# Mutating a minibinder against a TIM barrel domain protein

The surface covered by this binder runs along the target's N-terminal strand and the loop after it, taking in the end of a helix and parts of neighbouring strands. The target is a xylose isomerase-like TIM barrel domain-containing protein from Chloroflexota.

Target sequence: MVGLLFGTAGIPGSTKIKSTQSGIERIAELGLGCMEMEFVRGVRMSEAGAYLVAETAAKTGVKLSAHAPYFLNFNAHEPEKIRASQERLLQTARIAWLCGAESVVFHAAFYLGDSPEKVYDTVKKHLRGTLTQLKQENNQVCIRW

Starting 63-residue minibinder: MIVEIKAEKIDKPDPAYSFYARYEGDNEIYEAYIASANVKKLRAILKDEDGNETEVEQEIKQQ

Predicted starting complex, target first:
């Protein structure tokens, strides 16, 4: 969807039952159009849960996006931290896709003294494999940093 | 293009929310966040490089 939408980051505080499904219903009740799902500590939603979220979002017309865990660093100097970041982003994108989310946003990197240009190139380099894997899975979620 | 988000308040207590506005431009998504309680209405201001402004409003339905 192109255009401007208002929503909340996370489940609205006025939601009685703290679940993603109930949060989406509350977004619609508030007259809002979108919700960003917060997976900031990790993806704990099951695939069955994601399908219920997708059903609710479709019924209400609420548009979804997701925020990946904050611990990602695609500019890490340690190869194991890069691999962990790639896996966490992939995990988030898979669940977000099942929920019907349009995009996943993440905090891509800590600069660690590097220039913005160098950090951008490094992040782009390390994301390539994750993006290729998502394409192979026919996952059309837009990845944004 | 820049998205600024502002909150118009109500006199009565209402829960705090972490509101955001999302605008998808040609090649990028613009997002702005505001955490606020007692919000009646949100405003987003889109400002292009030439200084032209467009304002969009959203009323929050209070329960």
């Amino acid at each position: 969807m192109v255009g401007l939408l208002f929503g909340t980051a996370g489940i609205p505080g006025s939601t009685k039952i703290k679940s993603t499904q109930s949060g989406i219903e509350r977004i619609a009740e508030l007259g809002l159009g979108c919700m960003e799902m917060e997976f900031v500590r990790g993806v704990r939603m099951s695939e069955a849960g994601a399908y219920l979220v997708a059903e609710t979002a479709a019924k209400t017309g609420v548009k979804l996006s997701a925020h990946a865990p904050y611990f990602l660093n695609f500019n890490a100097h340690e190869p194991e931290k890069i691999r962990a970041s790639q896996e966490r982003l992939l995990q988030t994108a898979r669940i977000a896709w099942l929920c019907g989310a349009e995009s996943v946003v993440f905090h891509a990197a800590f600069y660690l003294g590097d220039s913005p240009e160098k950090v951008y190139d490094t992040v782009k380099k390390h994301l390539r494999g994750t993006l290729t894997q998502l394409k192979q899975e026919n996952n059309q979620v837009c990845i944004r940093w | 293009m820049i998205v600024e988000i502002k909150a118009e308040k109500i006199d009565k207590p209402d829960p705090a929310y972490s509101f955001y506005a999302r605008y998808e431009g040609d090649n990028e998504i613009y997002e702005a966040y505001i955490a606020s309680a007692n919000v009646k209405k949100l405003r987003a201001i889109l400002k292009d490089e030439d200084g032209n402004e467009t304002e969009v409003e959203q009323e929050i339905k209070q329960q």

In the starting model, the binder's second strand paired with target L5, G7 and A9 through backbone hydrogen bonds. Each candidate was made from the running best, initially this design. All structures and outcomes here were computed, and none was measured experimentally.

## 1. Y23→F/Q58→K

Y23→F/Q58→K on the binder lowered predicted binding relative to the starting design. Y23 had rested against target G3 and L4, while Q58 touched F6 and L32 and hydrogen-bonded to the G31 backbone. The candidate could not be placed reliably, and either the missing hydroxyl or the charge beside hydrophobic residues may have been responsible.

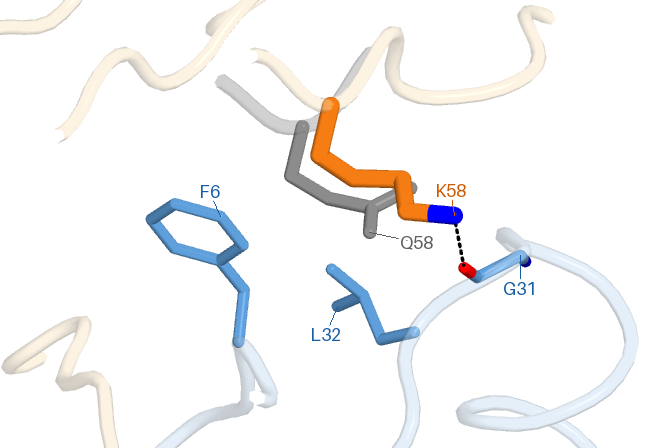
Q58→K near target F6, G31 and L32, with the old side chain gray, the new one orange and target residues blue. Here and below, any dashes link polar atoms that lie close in one sampled model; only those that persist from model to model count as bonds in the text.

## 2. S18→H/F19→T/K61→A

S18→H/F19→T/K61→A sharply impaired predicted binding. Binder S18 and K61 had made backbone hydrogen bonds to target A9 and L30, and F19 had covered T8 and L32. No dependable pose emerged. Backbone bonds can survive substitution, so I would suspect lost side-chain packing at 19 or 61, though the mutations cannot be separated.

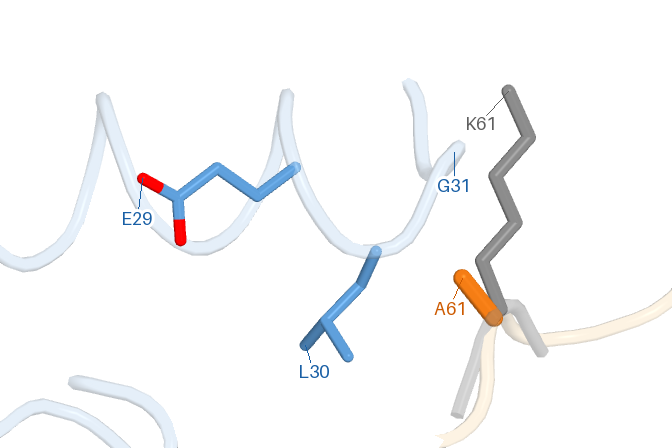
K61→A beside target E29, L30 and G31.

## 3. I29→M

After I29→M, the binder was predicted to hold the target more loosely than the running best did. This third-strand isoleucine had leaned on target R144, and the methionine version had no well-defined placement. A flexible side chain may support the strand less well than a β-branched one.

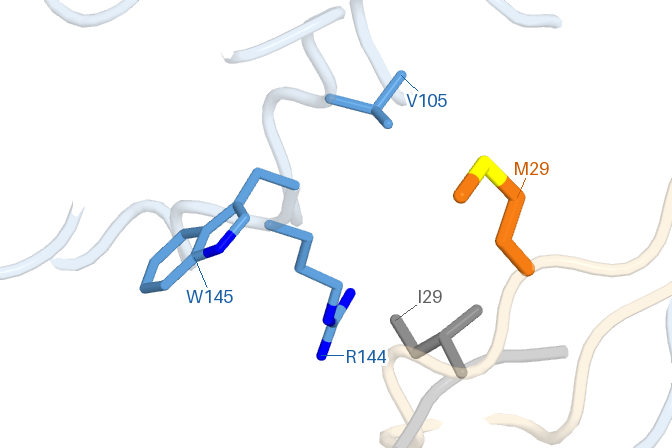
I29→M laid onto the earlier pose, near target V105, R144 and W145.

## 4. E57→Y/Q63→Y

With E57→Y/Q63→Y, predicted binding fell steeply. Binder E57 had only grazed target F6, and the terminal Q63 had lain against R26. The resulting pose was uncertain, and such peripheral contacts do not explain so large a loss.

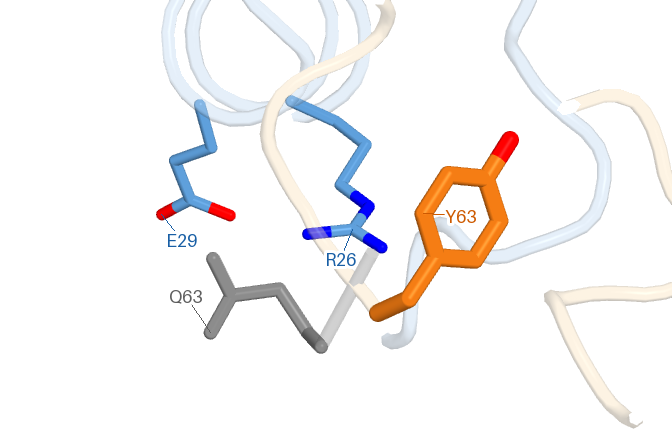
Q63→Y laid onto the earlier pose, beside target R26 and E29.

## 5. L42→V/R43→Q/K61→R

L42→V/R43→Q/K61→R weakened binding in the model and left the pose unresolved. On the binder's fourth strand, L42 had pressed against target F6, which R43 hardly reached, while K61 lay along L30 and G31 from its loop. Valine may be too short to meet F6, but it was not tested alone.

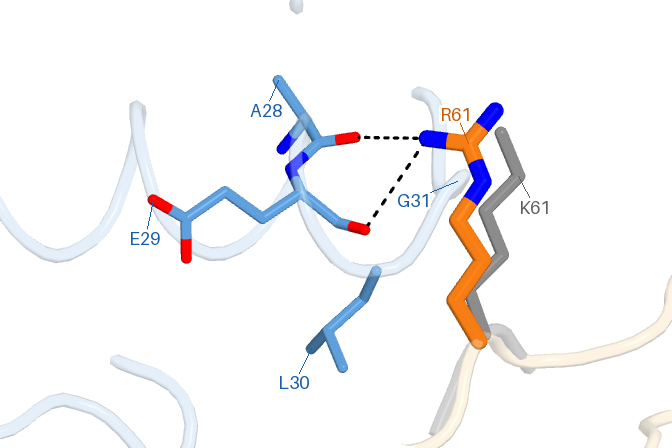
K61→R alongside target A28, E29, L30 and G31.

## 6. L42→M

After L42→M, the binder's predicted grip was looser than that of the running best, with no reliable placement. Methionine is hydrophobic and close to leucine in size, so the loss suggests that the contact with target F6 depends on leucine's branched shape as well.

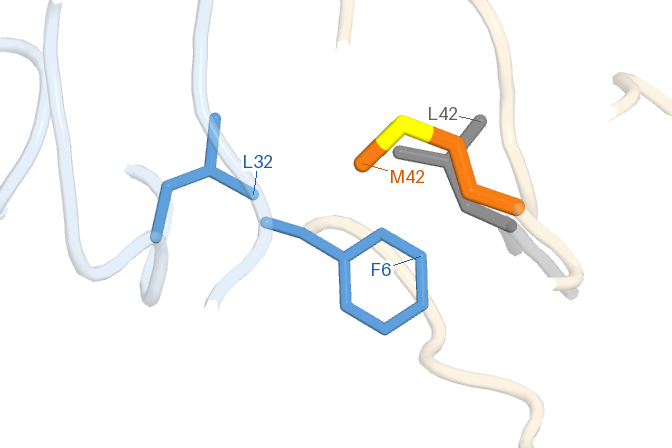
L42→M near target F6 and L32.

## 7. F19→L/A21→Q

F19→L/A21→Q sent predicted binding far down. Both sit on the binder's pairing strand, where F19 had met target T8 and L32 and A21 had nestled against F6. The model could not settle on a pose. Glutamine may have crowded F6, or leucine may have been a poor substitute for a flat ring.

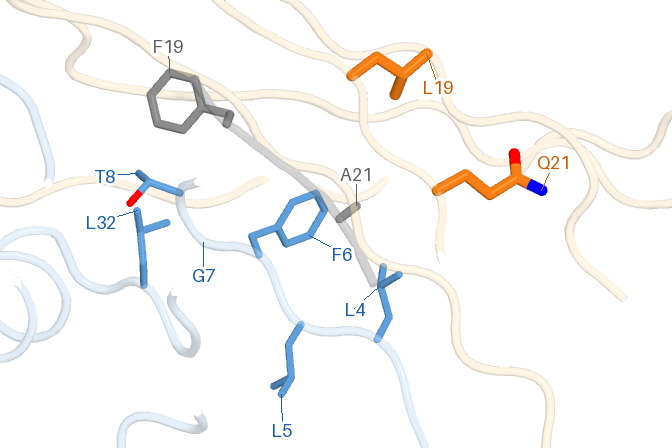
F19→L/A21→Q laid onto the earlier pose, with target L4 through T8 and L32.

## 8. F19→Y/Y20→L

F19→Y/Y20→L greatly improved predicted binding, and this candidate became the running best. Binder Y19 kept target T8 but left L32. L20 retained the backbone bond to G7 and the packing against G7, T8 and C34. It added A9, while giving up M35, E36 and the tyrosine's hydrogen bond to S65.

Elsewhere, binder E31 formed a salt bridge with target R144 and Y23 reached M1, while Y17 traded T8 and L30 for G13. A smaller residue at 20 may have let the strands seat better, although the new hydroxyl at 19 could also have contributed.

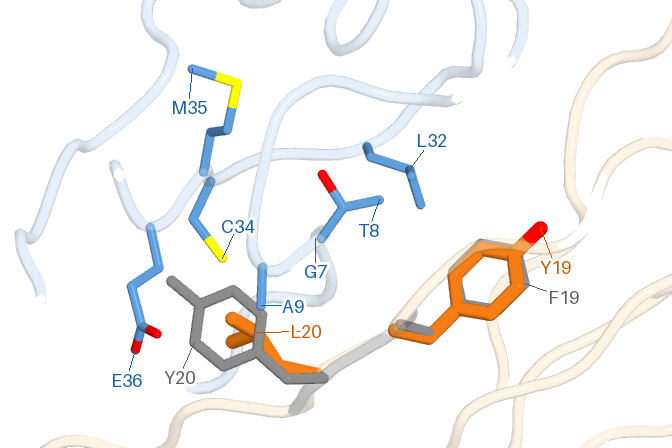
F19→Y/Y20→L among target G7, T8, A9, L32, C34, M35 and E36.

## 9. P15→Q/Q63→E

After P15→Q/Q63→E, the modelled hold on the target was much looser, and the pose was unreliable. Binder P15 and Q63 had merely brushed target G13 and R26, which explains little. Proline may have been stiffening its loop, and any attraction between glutamate and R26 was evidently insufficient to rescue the pair.

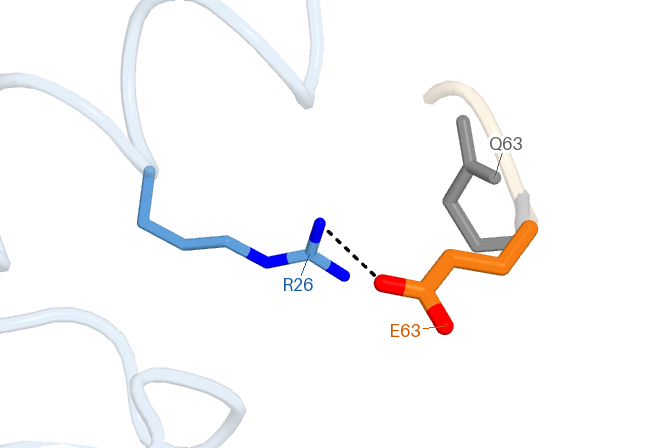
Q63→E beside target R26.

## 10. Y23→K

Y23→K brought predicted binding down. The tyrosine had spread over target M1, G3 and L4, whereas lysine found no lasting contact. The binder shifted, losing the backbone bond from its S18 to target A9 and bringing its R22 near the like-charged target K63. The ring appears to help hold the paired strands in place.

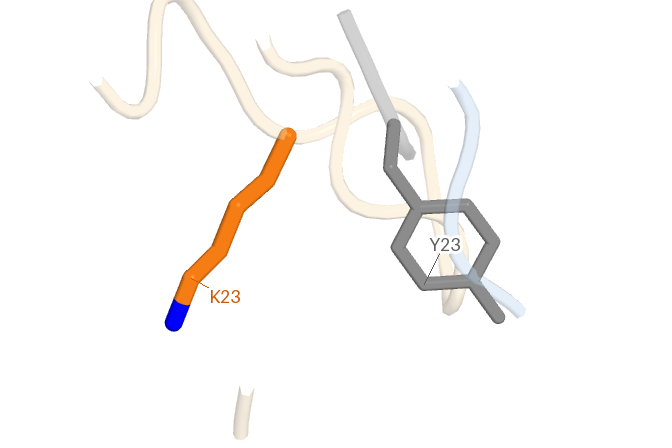
Y23→K with the old binder laid onto the new pose, where no target residue is close enough to draw.

## 11. L42→A/V56→K

L42→A/V56→K severely impaired predicted binding, leaving no trustworthy pose. Binder L42 had contacted target F6, and V56, on the fifth strand, had contacted M1, L4 and F6. One mutation removed carbon from this hydrophobic cluster and the other introduced a charge, so either could have disrupted it.

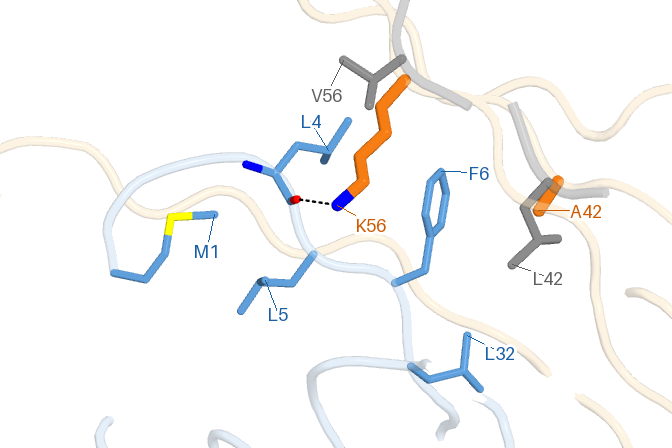
L42→A/V56→K around target M1, L4, L5, F6 and L32.

## 12. L20→M/E31→V

After L20→M/E31→V, the binder was predicted to hold on more tightly, and both mutations were carried forward. M20 kept the backbone bond to target G7 and exchanged contact with A9 for E36. Binder E31 had bridged to target R144 but also sat near the negative E36; valine simply rested against R144.

Relief of that repulsion may have outweighed the lost salt bridge, or methionine's reach may have helped. Binder R22 also gained a hydrogen bond to the target's G3 backbone.

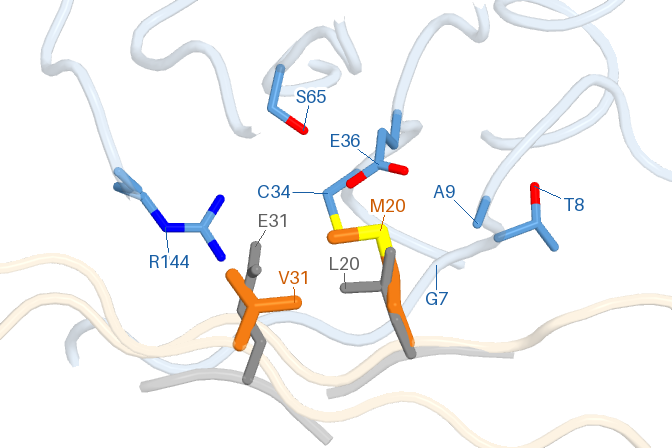
L20→M/E31→V near target G7, T8, A9, C34, E36 and R144.

## 13. Q63→N

Q63→N left predicted binding about level, and the running best was retained. The binder's last residue swapped packing against target R26 for a backbone hydrogen bond to it. Either amide seemed acceptable at this edge of the site.

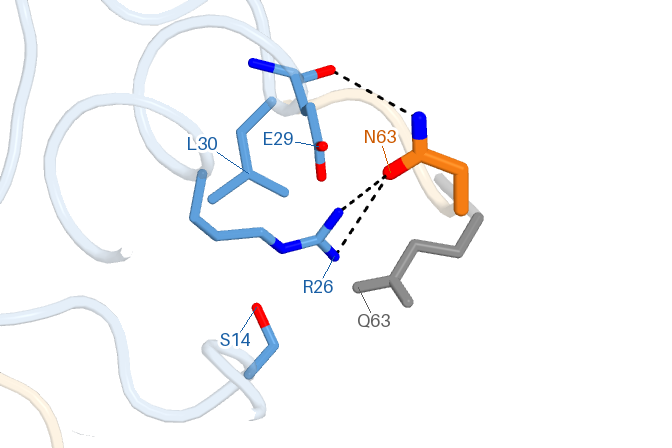
Q63→N near target S14, R26, E29 and L30.

## 14. Y23→K

Y23→K, now made on the updated running best, drastically reduced predicted binding. Binder Y23 had again covered target M1, G3 and L4, and this time lysine gave no convincing pose at all. The repeat supports the idea that this patch prefers a broad ring to a charged chain.

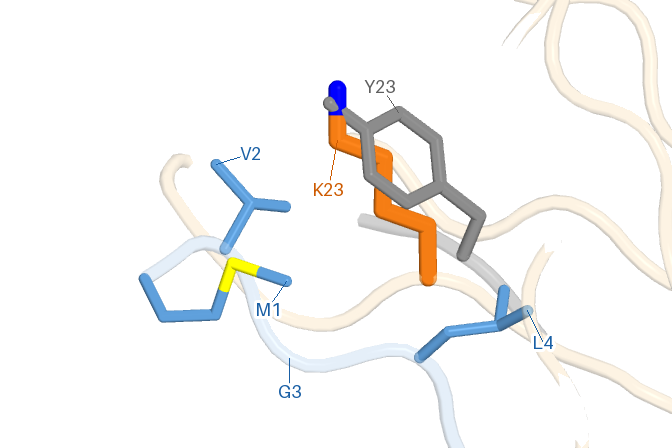
Y23→K beside target M1, V2, G3 and L4.

## 15. I10→T/S18→T/Q63→N

After I10→T/S18→T/Q63→N, the predicted hold was tighter, making this the running best. Binder position 10 had no persistent target contact before or after, and N63 only skimmed target R26 and E29. T18 kept the backbone bond to A9 and now packed against it too.

Threonine's extra methyl and preference for strands make it a plausible contributor, particularly as Q63→N alone had been neutral, but an indirect effect of I10→T remains possible.

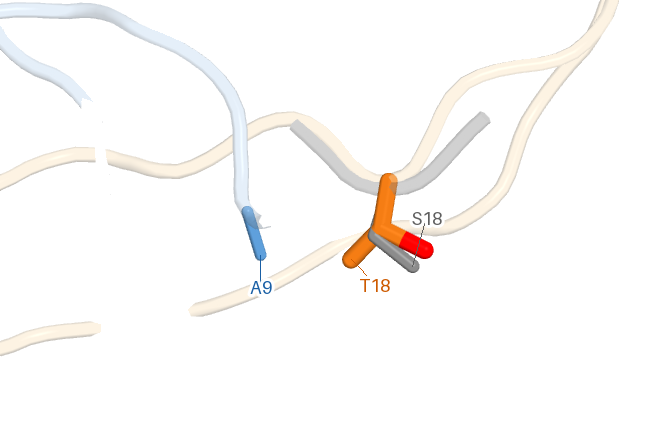
S18→T next to target A9.

## 16. A44→K

A44→K cut predicted binding heavily. The alanine, on the binder's fourth strand, had fitted against target L4 and F6. With lysine there was no credible placement, probably because a long, charged side chain cannot be accommodated where a methyl group meets hydrophobic residues.

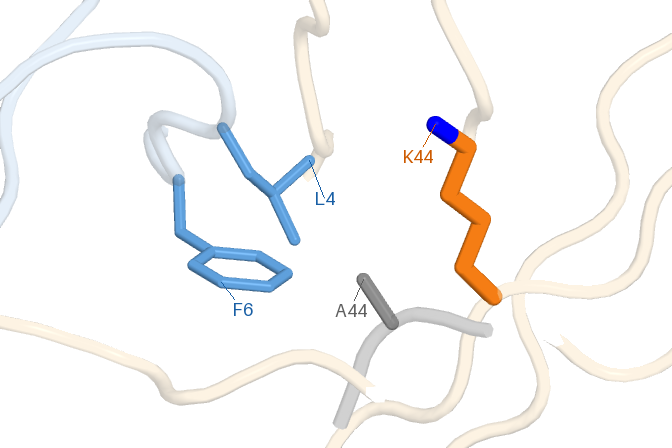
A44→K facing target L4 and F6.

## 17. T18→V/E57→Q/I60→V

T18→V/E57→Q/I60→V impaired modelled binding and was not kept. All three binder positions retained their partners: V18 bonded to and touched target A9, Q57 grazed F6, and V60 met L30. Elsewhere, binder Y19 regained target L32 while A44 lost L4. These small changes offer no clear explanation.

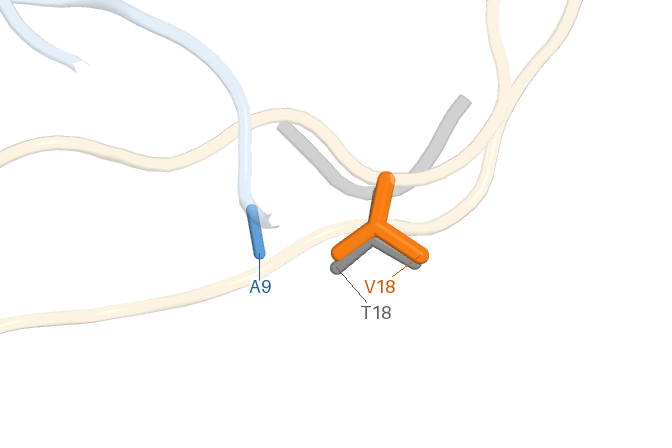
T18→V next to target A9.

## 18. Y17→T

After Y17→T, the binder was predicted to hold the target more tightly, and the mutation was kept. At the start of the pairing strand, tyrosine had touched target T8, P12 and G13 and hydrogen-bonded to S14. Threonine kept T8 and bonded to the G13 backbone instead.

Binder P15 now settled against target G13 and S14, and Y19 reached L32, although R22 lost its bond to G3. The smaller side chain probably allowed the two loops to approach more closely.

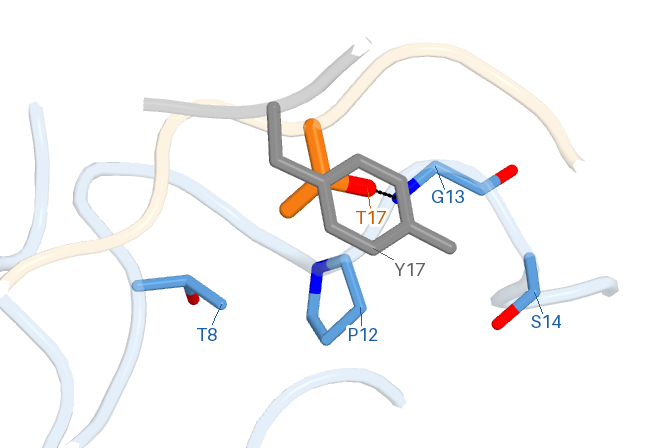
Y17→T near target T8, P12, G13 and S14.

## What the target wants

The best design overall was candidate 18, carrying I10→T/Y17→T/S18→T/F19→Y/Y20→M/E31→V/Q63→N. Its interface was modelled with confidence, and its predicted binding was far better than at the start.

Final sequence: MIVEIKAEKTDKPDPATTYMARYEGDNEIYVAYIASANVKKLRAILKDEDGNETEVEQEIKQN

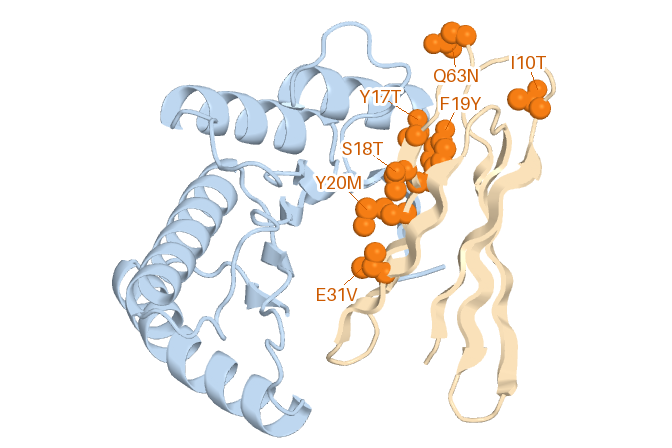
The final complex, with the target pale blue, the binder pale orange and side chains that differ from the start as orange spheres.

The predictions favor a binder that extends the target's sheet, with binder positions 18, 20, 22 and 24 making backbone bonds to target A9, G7, L5 and G3. Along that strand they favor threonine at 17 and, less certainly because these came in combinations, threonine at 18, tyrosine at 19 and an aliphatic residue such as methionine at 20. Binder R22 supplies a salt bridge to target E102, Y33 hydrogen-bonds to E36, and a neutral residue at 31 avoids repelling that same glutamate.

The other anchor is the hydrophobic patch around target M1, L4 and F6, covered by binder A21, Y23, L42, A44 and V56. Beside it, binder Q58, I60 and K61 hold the helix end at target L30 and G31. The predictions favor keeping these closely fitted side chains and avoiding lysine against the patch, most clearly at 23 and 44. They also argue against methionine in place of binder I29 or L42, where hydrophobicity alone did not seem to be enough.